Q: What surface does this 90-residue minibinder cover on its target, a DUF904 domain-containing protein from Croceicoccus?

Target sequence: MAKTERLEMEGALDRLEAMLERLEKAVVQPNPAVSELKTLKVAHEAMRQKVGHALADLDVLLEEFGSHG

Starting binder sequence: MLNLSRSETKQIILNIINFLIDAAGAAIEGLQEAGGGAEARLALRRADAVIRMSKLAIQIAKSNAAGDKKRTSELAKEMKKIAHEYAKTL

Backbone model:
């Protein structure tokens, strides 16, 4: 139903805005922590796949709208 | 080109938003775990890309809801550029 889809989008935007605020604060407050880099490499590999899917999604949006300009 | 329903287009935008929630979490962890020098600069580059993409995603959701196809396309093109830059940092 249209109201349910609108609520899902509004909820996702609220979560993104909350994460954006956290990330902006983290950028301003540098951490001197020595990290355990082992887990970071695995996380980056998984993120490469996620960004690949996001790029495909962006290509779909551009195909839908970009030719009409 | 594609002939997507409005529901299909909203789902694609939602997928992008969920990707950015995950990427923001990863960027926060990267800033907390980076040592110094090059690691810190790389973590900051990733964070900057995610911040810029997140702001664009919010605008894309709003412009799509408003039916502004030209603006949605312009915003998506800019996000694609940043997403490629982000991918290079990984």
């Amino acid at each position: 139903m249209a109201k349910t889809e609108r609520l899902e989008m509004e909820g996702a935007l609220d979560r993104l805005e909350a994460m954006l605020e956290r990330l902006e604060k983290a950028v301003v407050q540098p951490n001197p922590a020595v990290s355990e880099l082992k887990t970071l490499k695995v996380a980056h590999e998984a993120m490469r796949q996620k960004v690949g899917h996001a790029l495909a999604d962006l290509d779909v949006l551009l195909e839908e709208f970009g030719s009409h300009g | 080109m594609l002939n997507l329903s409005r529901s299909e287009t909203k789902q694609i935008i939602l997928n992008i938003i969920n990707f950015l929630i995950d990427a923001a979490g990863a960027a926060i962890e990267g800033l907390q775990e980076a040592g110094g020098g090059a690691e810190a600069r790389l973590a900051l580059r990733r964070a900057d890309a995610v911040i810029r993409m997140s702001k664009l995603a919010i605008q894309i959701a709003k412009s799509n809801a408003a039916g502004d196809k030209k603006r949605t396309s312009e915003l998506a093109k800019e996000m694609k550029k940043i997403a490629h830059e982000y991918a290079k940092t990984l």

A: It covers two helical stretches. One presents the target's M9, L13, L16, L20 and L23, the other M47, V51, L55, L58, L61 and F65, with charged residues bordering these greasy faces. Every structure and binding effect here is computed, not measured.

Q: If the first round swaps in M1S, does the binder hold the target any differently?

A: Yes, it is predicted to hold on better, so M1S is kept. Methionine only grazes target E63, whereas serine makes a backbone-to-backbone hydrogen bond with it and rests against target E64. Binder L2 and N3 also gain backbone hydrogen bonds to E64, suggesting that the whole terminal loop settles closer.

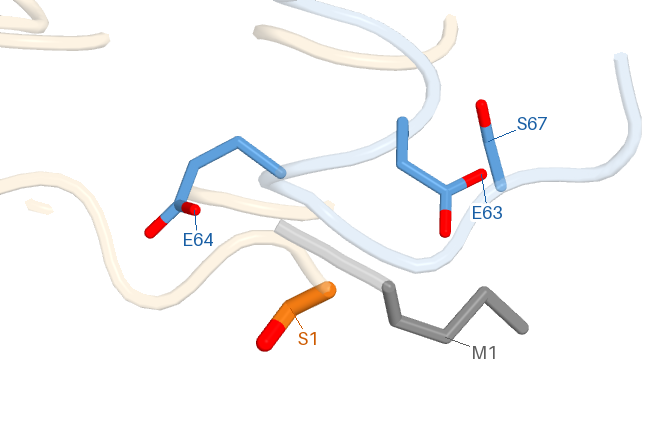
M1S, with the old side chain in gray, the new one in orange and target E63, E64 and S67 in blue. Dashes in these pictures mark polar contacts in a single prediction; only those that persist from model to model count as bonds in the text.

Q: What would you expect S73Y to do to binding strength?

A: Probably strengthen it, by the predictions, and it is carried forward. Serine, in the binder's third helix, touches only target F65. Tyrosine also reaches target L62, G66 and G69, so its broad ring plausibly covers surface that serine leaves exposed.

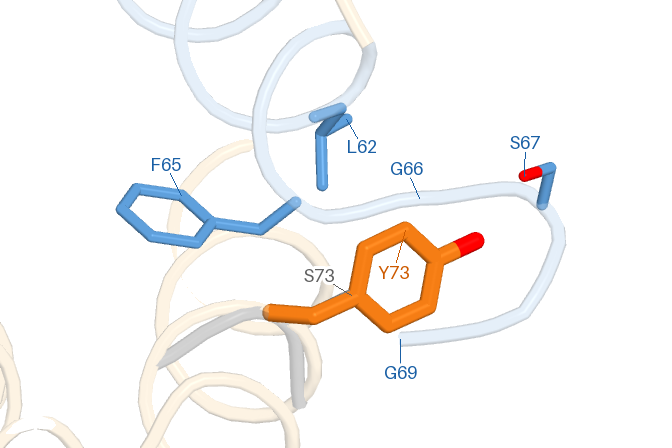
S73Y with target L62, F65, G66, S67 and G69.

Q: Is I12H predicted to improve on the best design so far, M1S/S73Y?

A: No, the two are roughly equal, so isoleucine stays. In the first helix, it lies against target D57, V60 and L61. Histidine keeps the latter two and hydrogen-bonds to D57, as does binder N15. The polar gains may merely offset lost greasy contact.

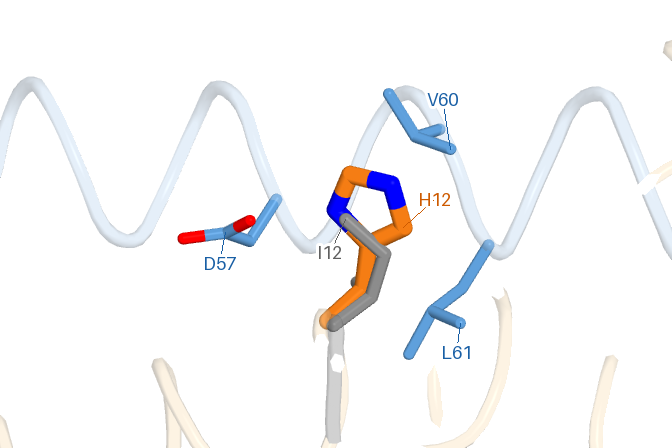
I12H with target D57, V60 and L61.

Q: How does S7A look for binding?

A: Unremarkable, with predicted binding unchanged. Serine hydrogen-bonds to target E5, which alanine hardly reaches. That bond seems to be worth little, perhaps because water can replace it. Like any substitution that only ties, S7A is set aside.

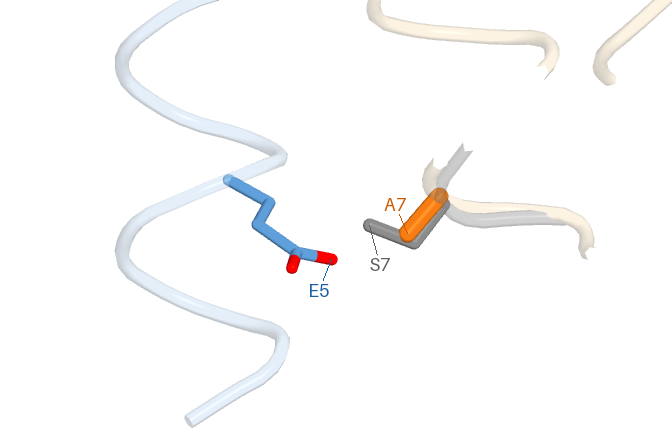
S7A beside target E5.

Q: I'm worried D22P might wreck binding. Should I be?

A: No, it is predicted to leave binding alone. The salt bridge to target K50 disappears, and proline only brushes target M47 and K50. Proline usually strains a helix, but small contact gains elsewhere may compensate here.

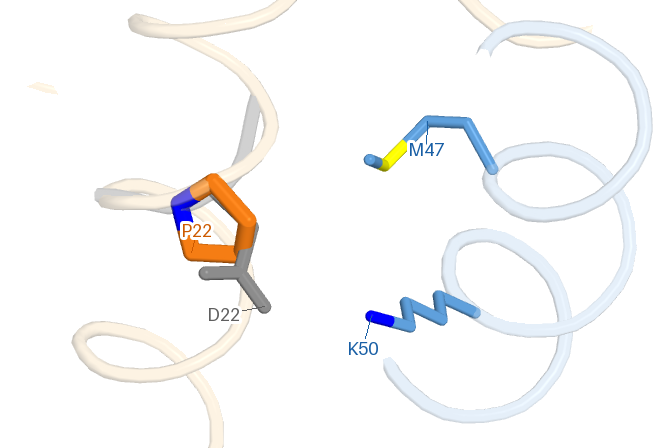
D22P near target M47 and K50.

Q: If we swap in I28W, does the grip change?

A: Not really; the modelled grip is as before. Both side chains sit against target R22 and L23 from the first helix, so the much larger ring finds no new partner.

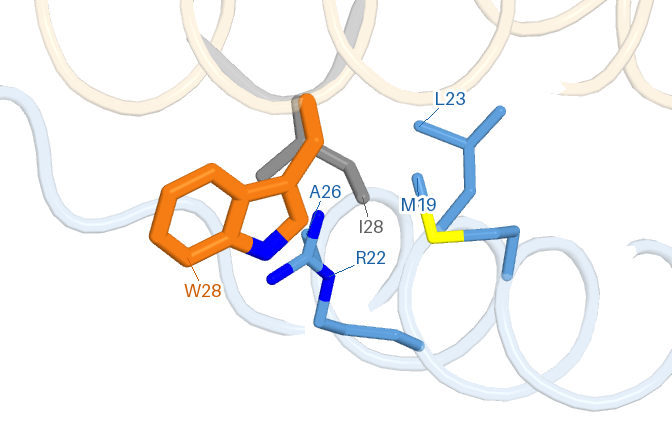
I28W with target M19, R22, L23 and A26.

Q: What should S1K do to binding, if anything?

A: Probably nothing, according to the prediction, so serine stays. Lysine rests on target E64 and lacks the backbone bond to target E63. Binder L2 and N3 keep their bonds, so the earlier gain apparently does not require serine itself.

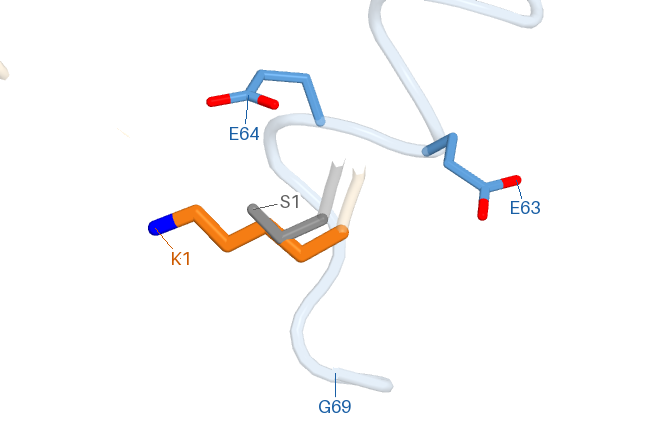
S1K with target E63, E64 and G69.

Q: Is L20K an improvement on the best design so far?

A: No, it is a large predicted step backward and is dropped. This first-helix leucine only skims target L16. Lysine presses against it, while binder A23 loses target M47. The likely cost is burying a charge in greasy surroundings with no partner.

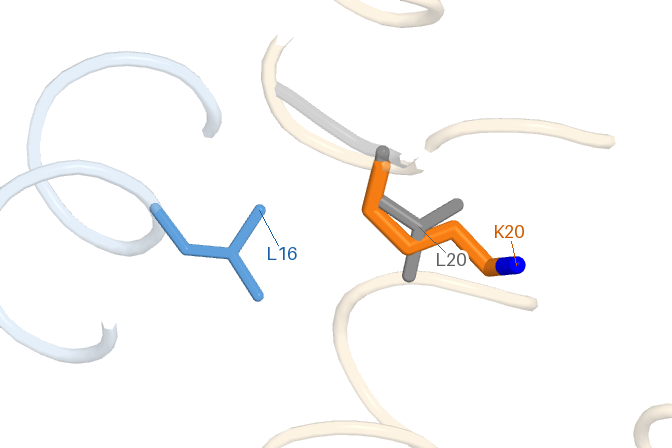
L20K beside target L16.

Q: How does L20I look at the same position?

A: Neutral, with computed binding unchanged, so leucine stays. Isoleucine also presses against target L16, with minor contact shifts elsewhere. That points to lysine's charge as the trouble, since closer contact is tolerated from a hydrophobic side chain.

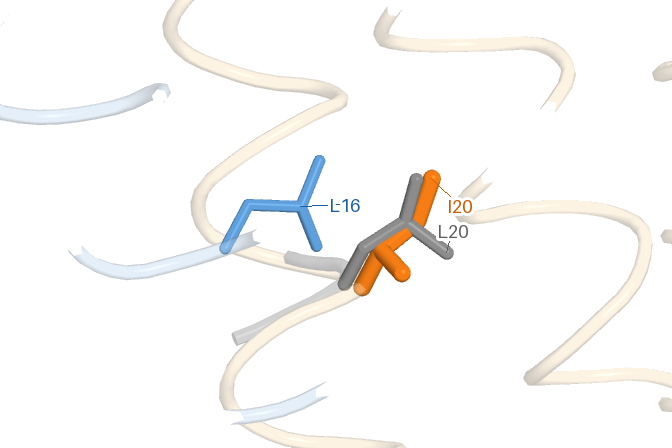
L20I beside target L16.

Q: Should I worry about Y86H?

A: Yes, binding is predicted to worsen, so tyrosine stays. From the third helix it lies on target M47 and V51, whereas histidine scarcely reaches V51. Binder A87 loses its contact with V51 too. The smaller, more polar ring seems a poor cover for this hydrophobic patch.

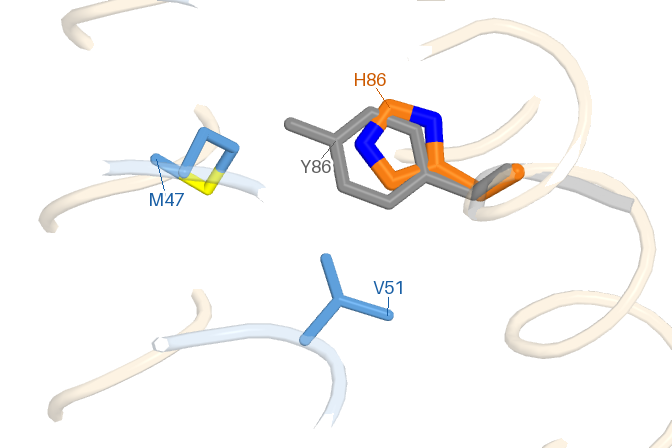
Y86H with target M47 and V51.

Q: With L44R swapped in, does the binder hold on any differently?

A: Yes, it holds better in the prediction, and L44R joins the design. Leucine, in the second helix, has only glancing contact with target V27, while arginine lies against it. Its long stem may supply the reach, but no salt bridge appears, and this modest change explains the gain only partly.

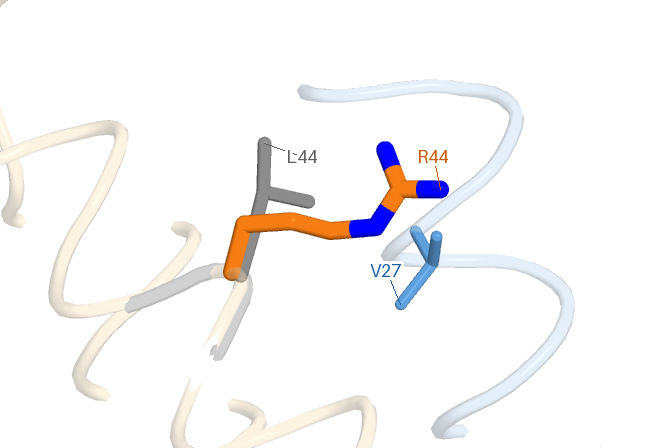
L44R beside target V27.

Q: What would you expect from I12H in this round, now on top of M1S/L44R/S73Y?

A: Again, no change in predicted binding, and it is not kept. Histidine and binder N15 hydrogen-bond to target D57 as before, while binder I16 loses target L61 and binder K80 loses target L58. It looks like another even trade.

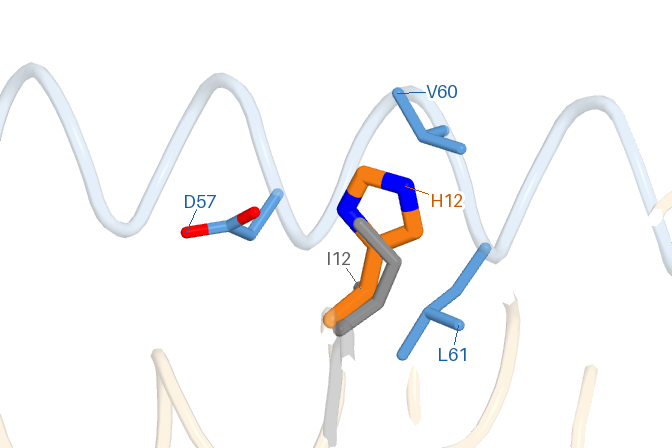
I12H with target D57, V60 and L61.

Q: Is A87V predicted to beat the best design so far?

A: No, it comes out about level. Alanine in the third helix already touches target V51, and valine's extra bulk reaches nothing new.

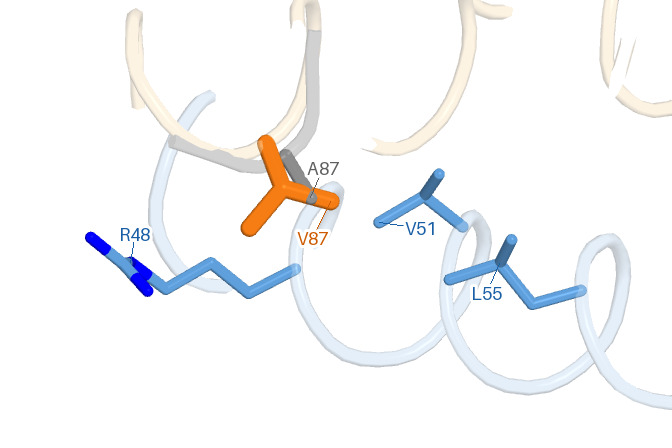
A87V with target R48, V51 and L55.

Q: How does E33K look?

A: Unremarkable, with modelled binding much the same. Glutamate rests against target E36. Lysine adds a salt bridge and a backbone hydrogen bond there, and reaches target L40. The charges match better, so the contacts don't explain the lack of gain.

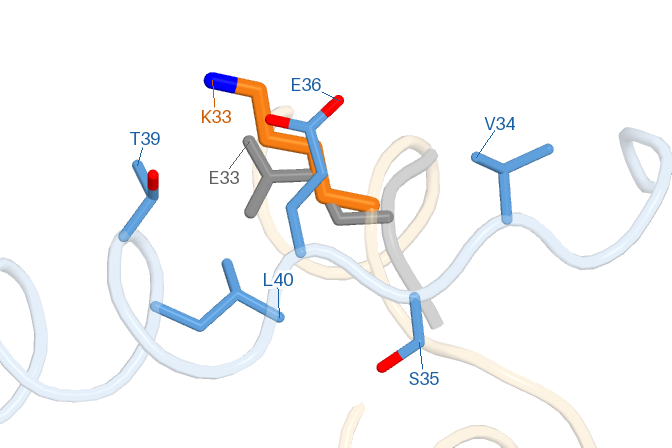
E33K with target V34, S35, E36, T39 and L40.

Q: Could K77M wreck binding?

A: No, it is expected to leave binding alone. Methionine settles against target L62, which the third-helix lysine only grazes, but binder K80 loses target L58. The two effects may cancel.

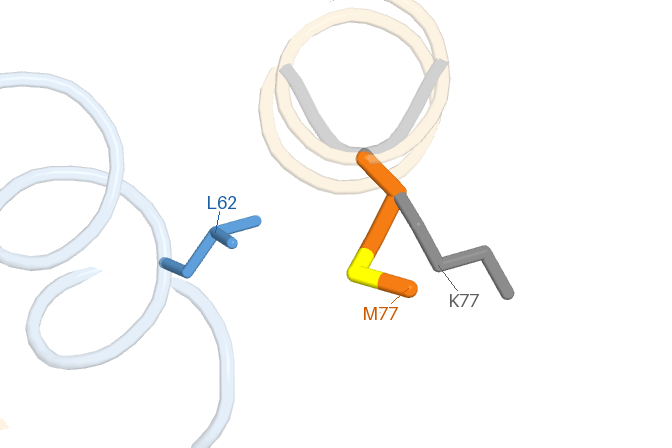
K77M beside target L62.

Q: Does swapping in H84F alter the hold on the target?

A: Not really; the predicted hold is the same. Histidine, also in the third helix, leans on target L55, while phenylalanine hardly meets it despite being greasier. This contact seems to carry little weight.

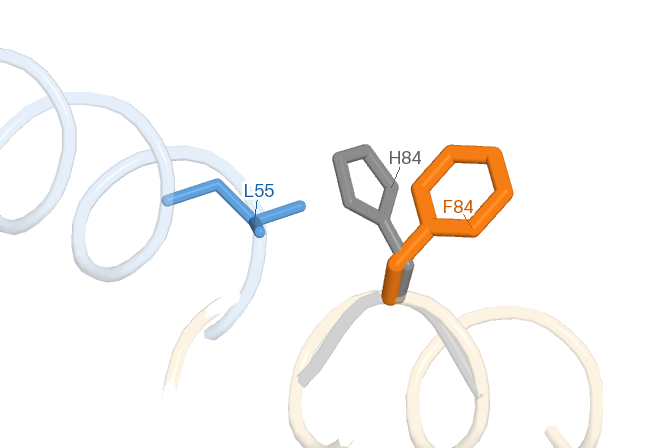
H84F beside target L55.

Q: What is M79G likely to do to binding strength?

A: Probably nothing, as computed, and methionine stays. Glycine gives up most of the contact with target L58, while binder K80 moves against target D59. Binder I16 also covers L58, which may soften the loss.

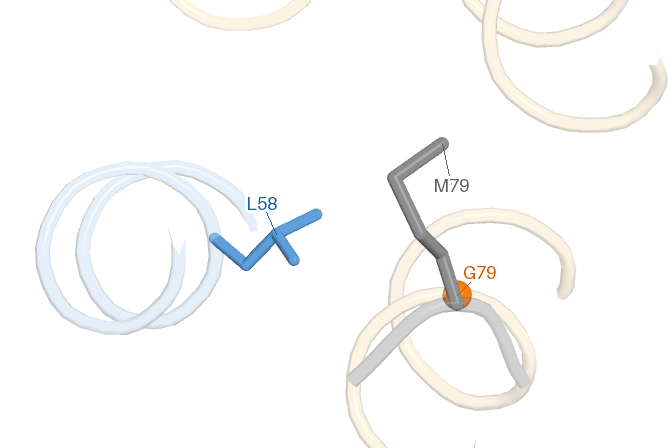
M79G beside target L58.

Q: Does K69H improve on the best design so far?

A: No, it is predicted to be roughly equal. Either side chain lies against target F65 from the third helix. Binder I16 and K80 lose some packing, at no evident cost.

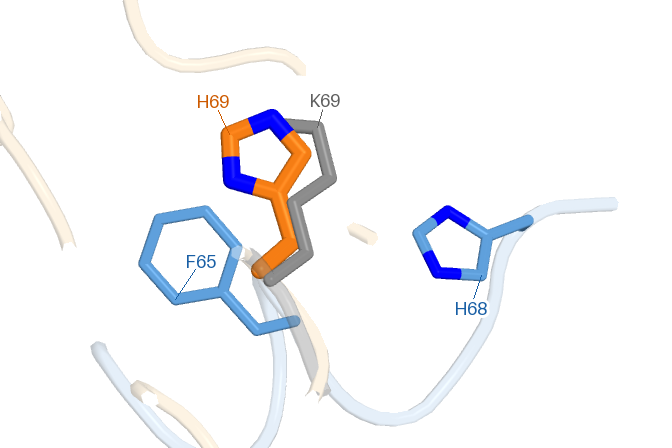
K69H with target F65 and H68.

Q: How does Y86R look for binding?

A: Very poor; predicted binding deteriorates sharply, and it is dropped. Tyrosine's packing on target M47 and V51 vanishes, and arginine finds no stable partner. Binder R46 also loses its hydrogen bond and packing with target H44, and binder H84 loses target L55. Together with Y86H, this suggests that a large, uncharged ring here steadies the surrounding interface.

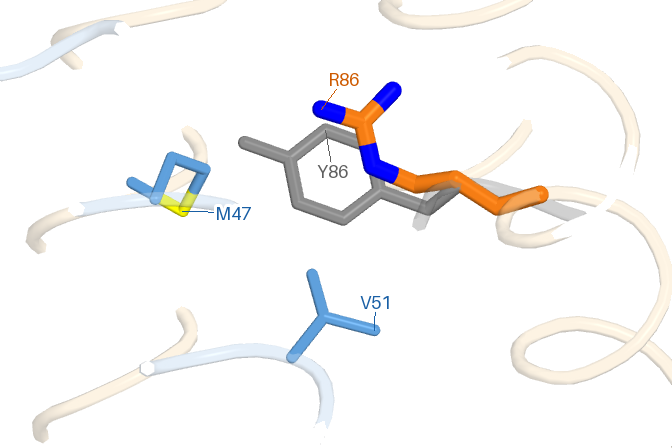
Y86R with target M47 and V51.

Q: Which design comes out best overall?

A: M1S/L44R/S73Y, which is predicted to bind far better than the start, with a confidently modelled interface.

Its sequence is: SLNLSRSETKQIILNIINFLIDAAGAAIEGLQEAGGGAEARLARRRADAVIRMSKLAIQIAKSNAAGDKKRTYELAKEMKKIAHEYAKTL

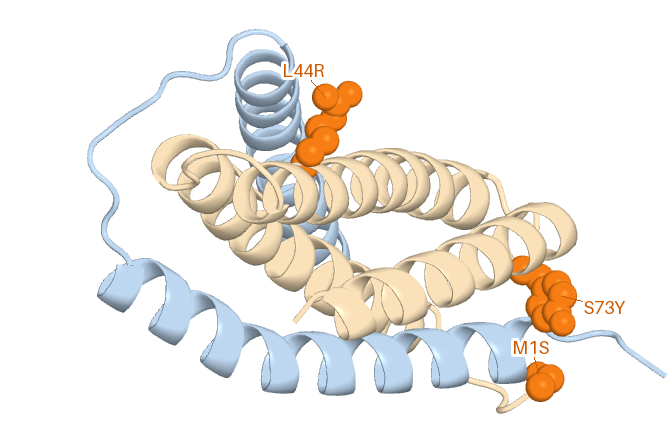
The final complex, with the target in pale blue, the binder in pale orange and the side chains of M1S/L44R/S73Y as orange spheres.

Q: So what does this target want from a binder?

A: The predictions favor hydrophobic cover for both helical stretches. Binder I13, I16, I17, F19 and I51 supply much of it, though no round varies them. The clearest preferences are a large aromatic at binder position 86, over target M47 and V51, and leucine or isoleucine at binder position 20, beside target L16.

Around that core, they favor binder Y73 over target L62 and F65, binder R44 against target V27, and a first residue, such as serine, that lets the terminal loop bond to target E64.

They argue against lysine at binder position 20 and histidine or arginine at 86. Extra polar bonds at 12 or 33, or more bulk at 28 or 87, bring no predicted gain.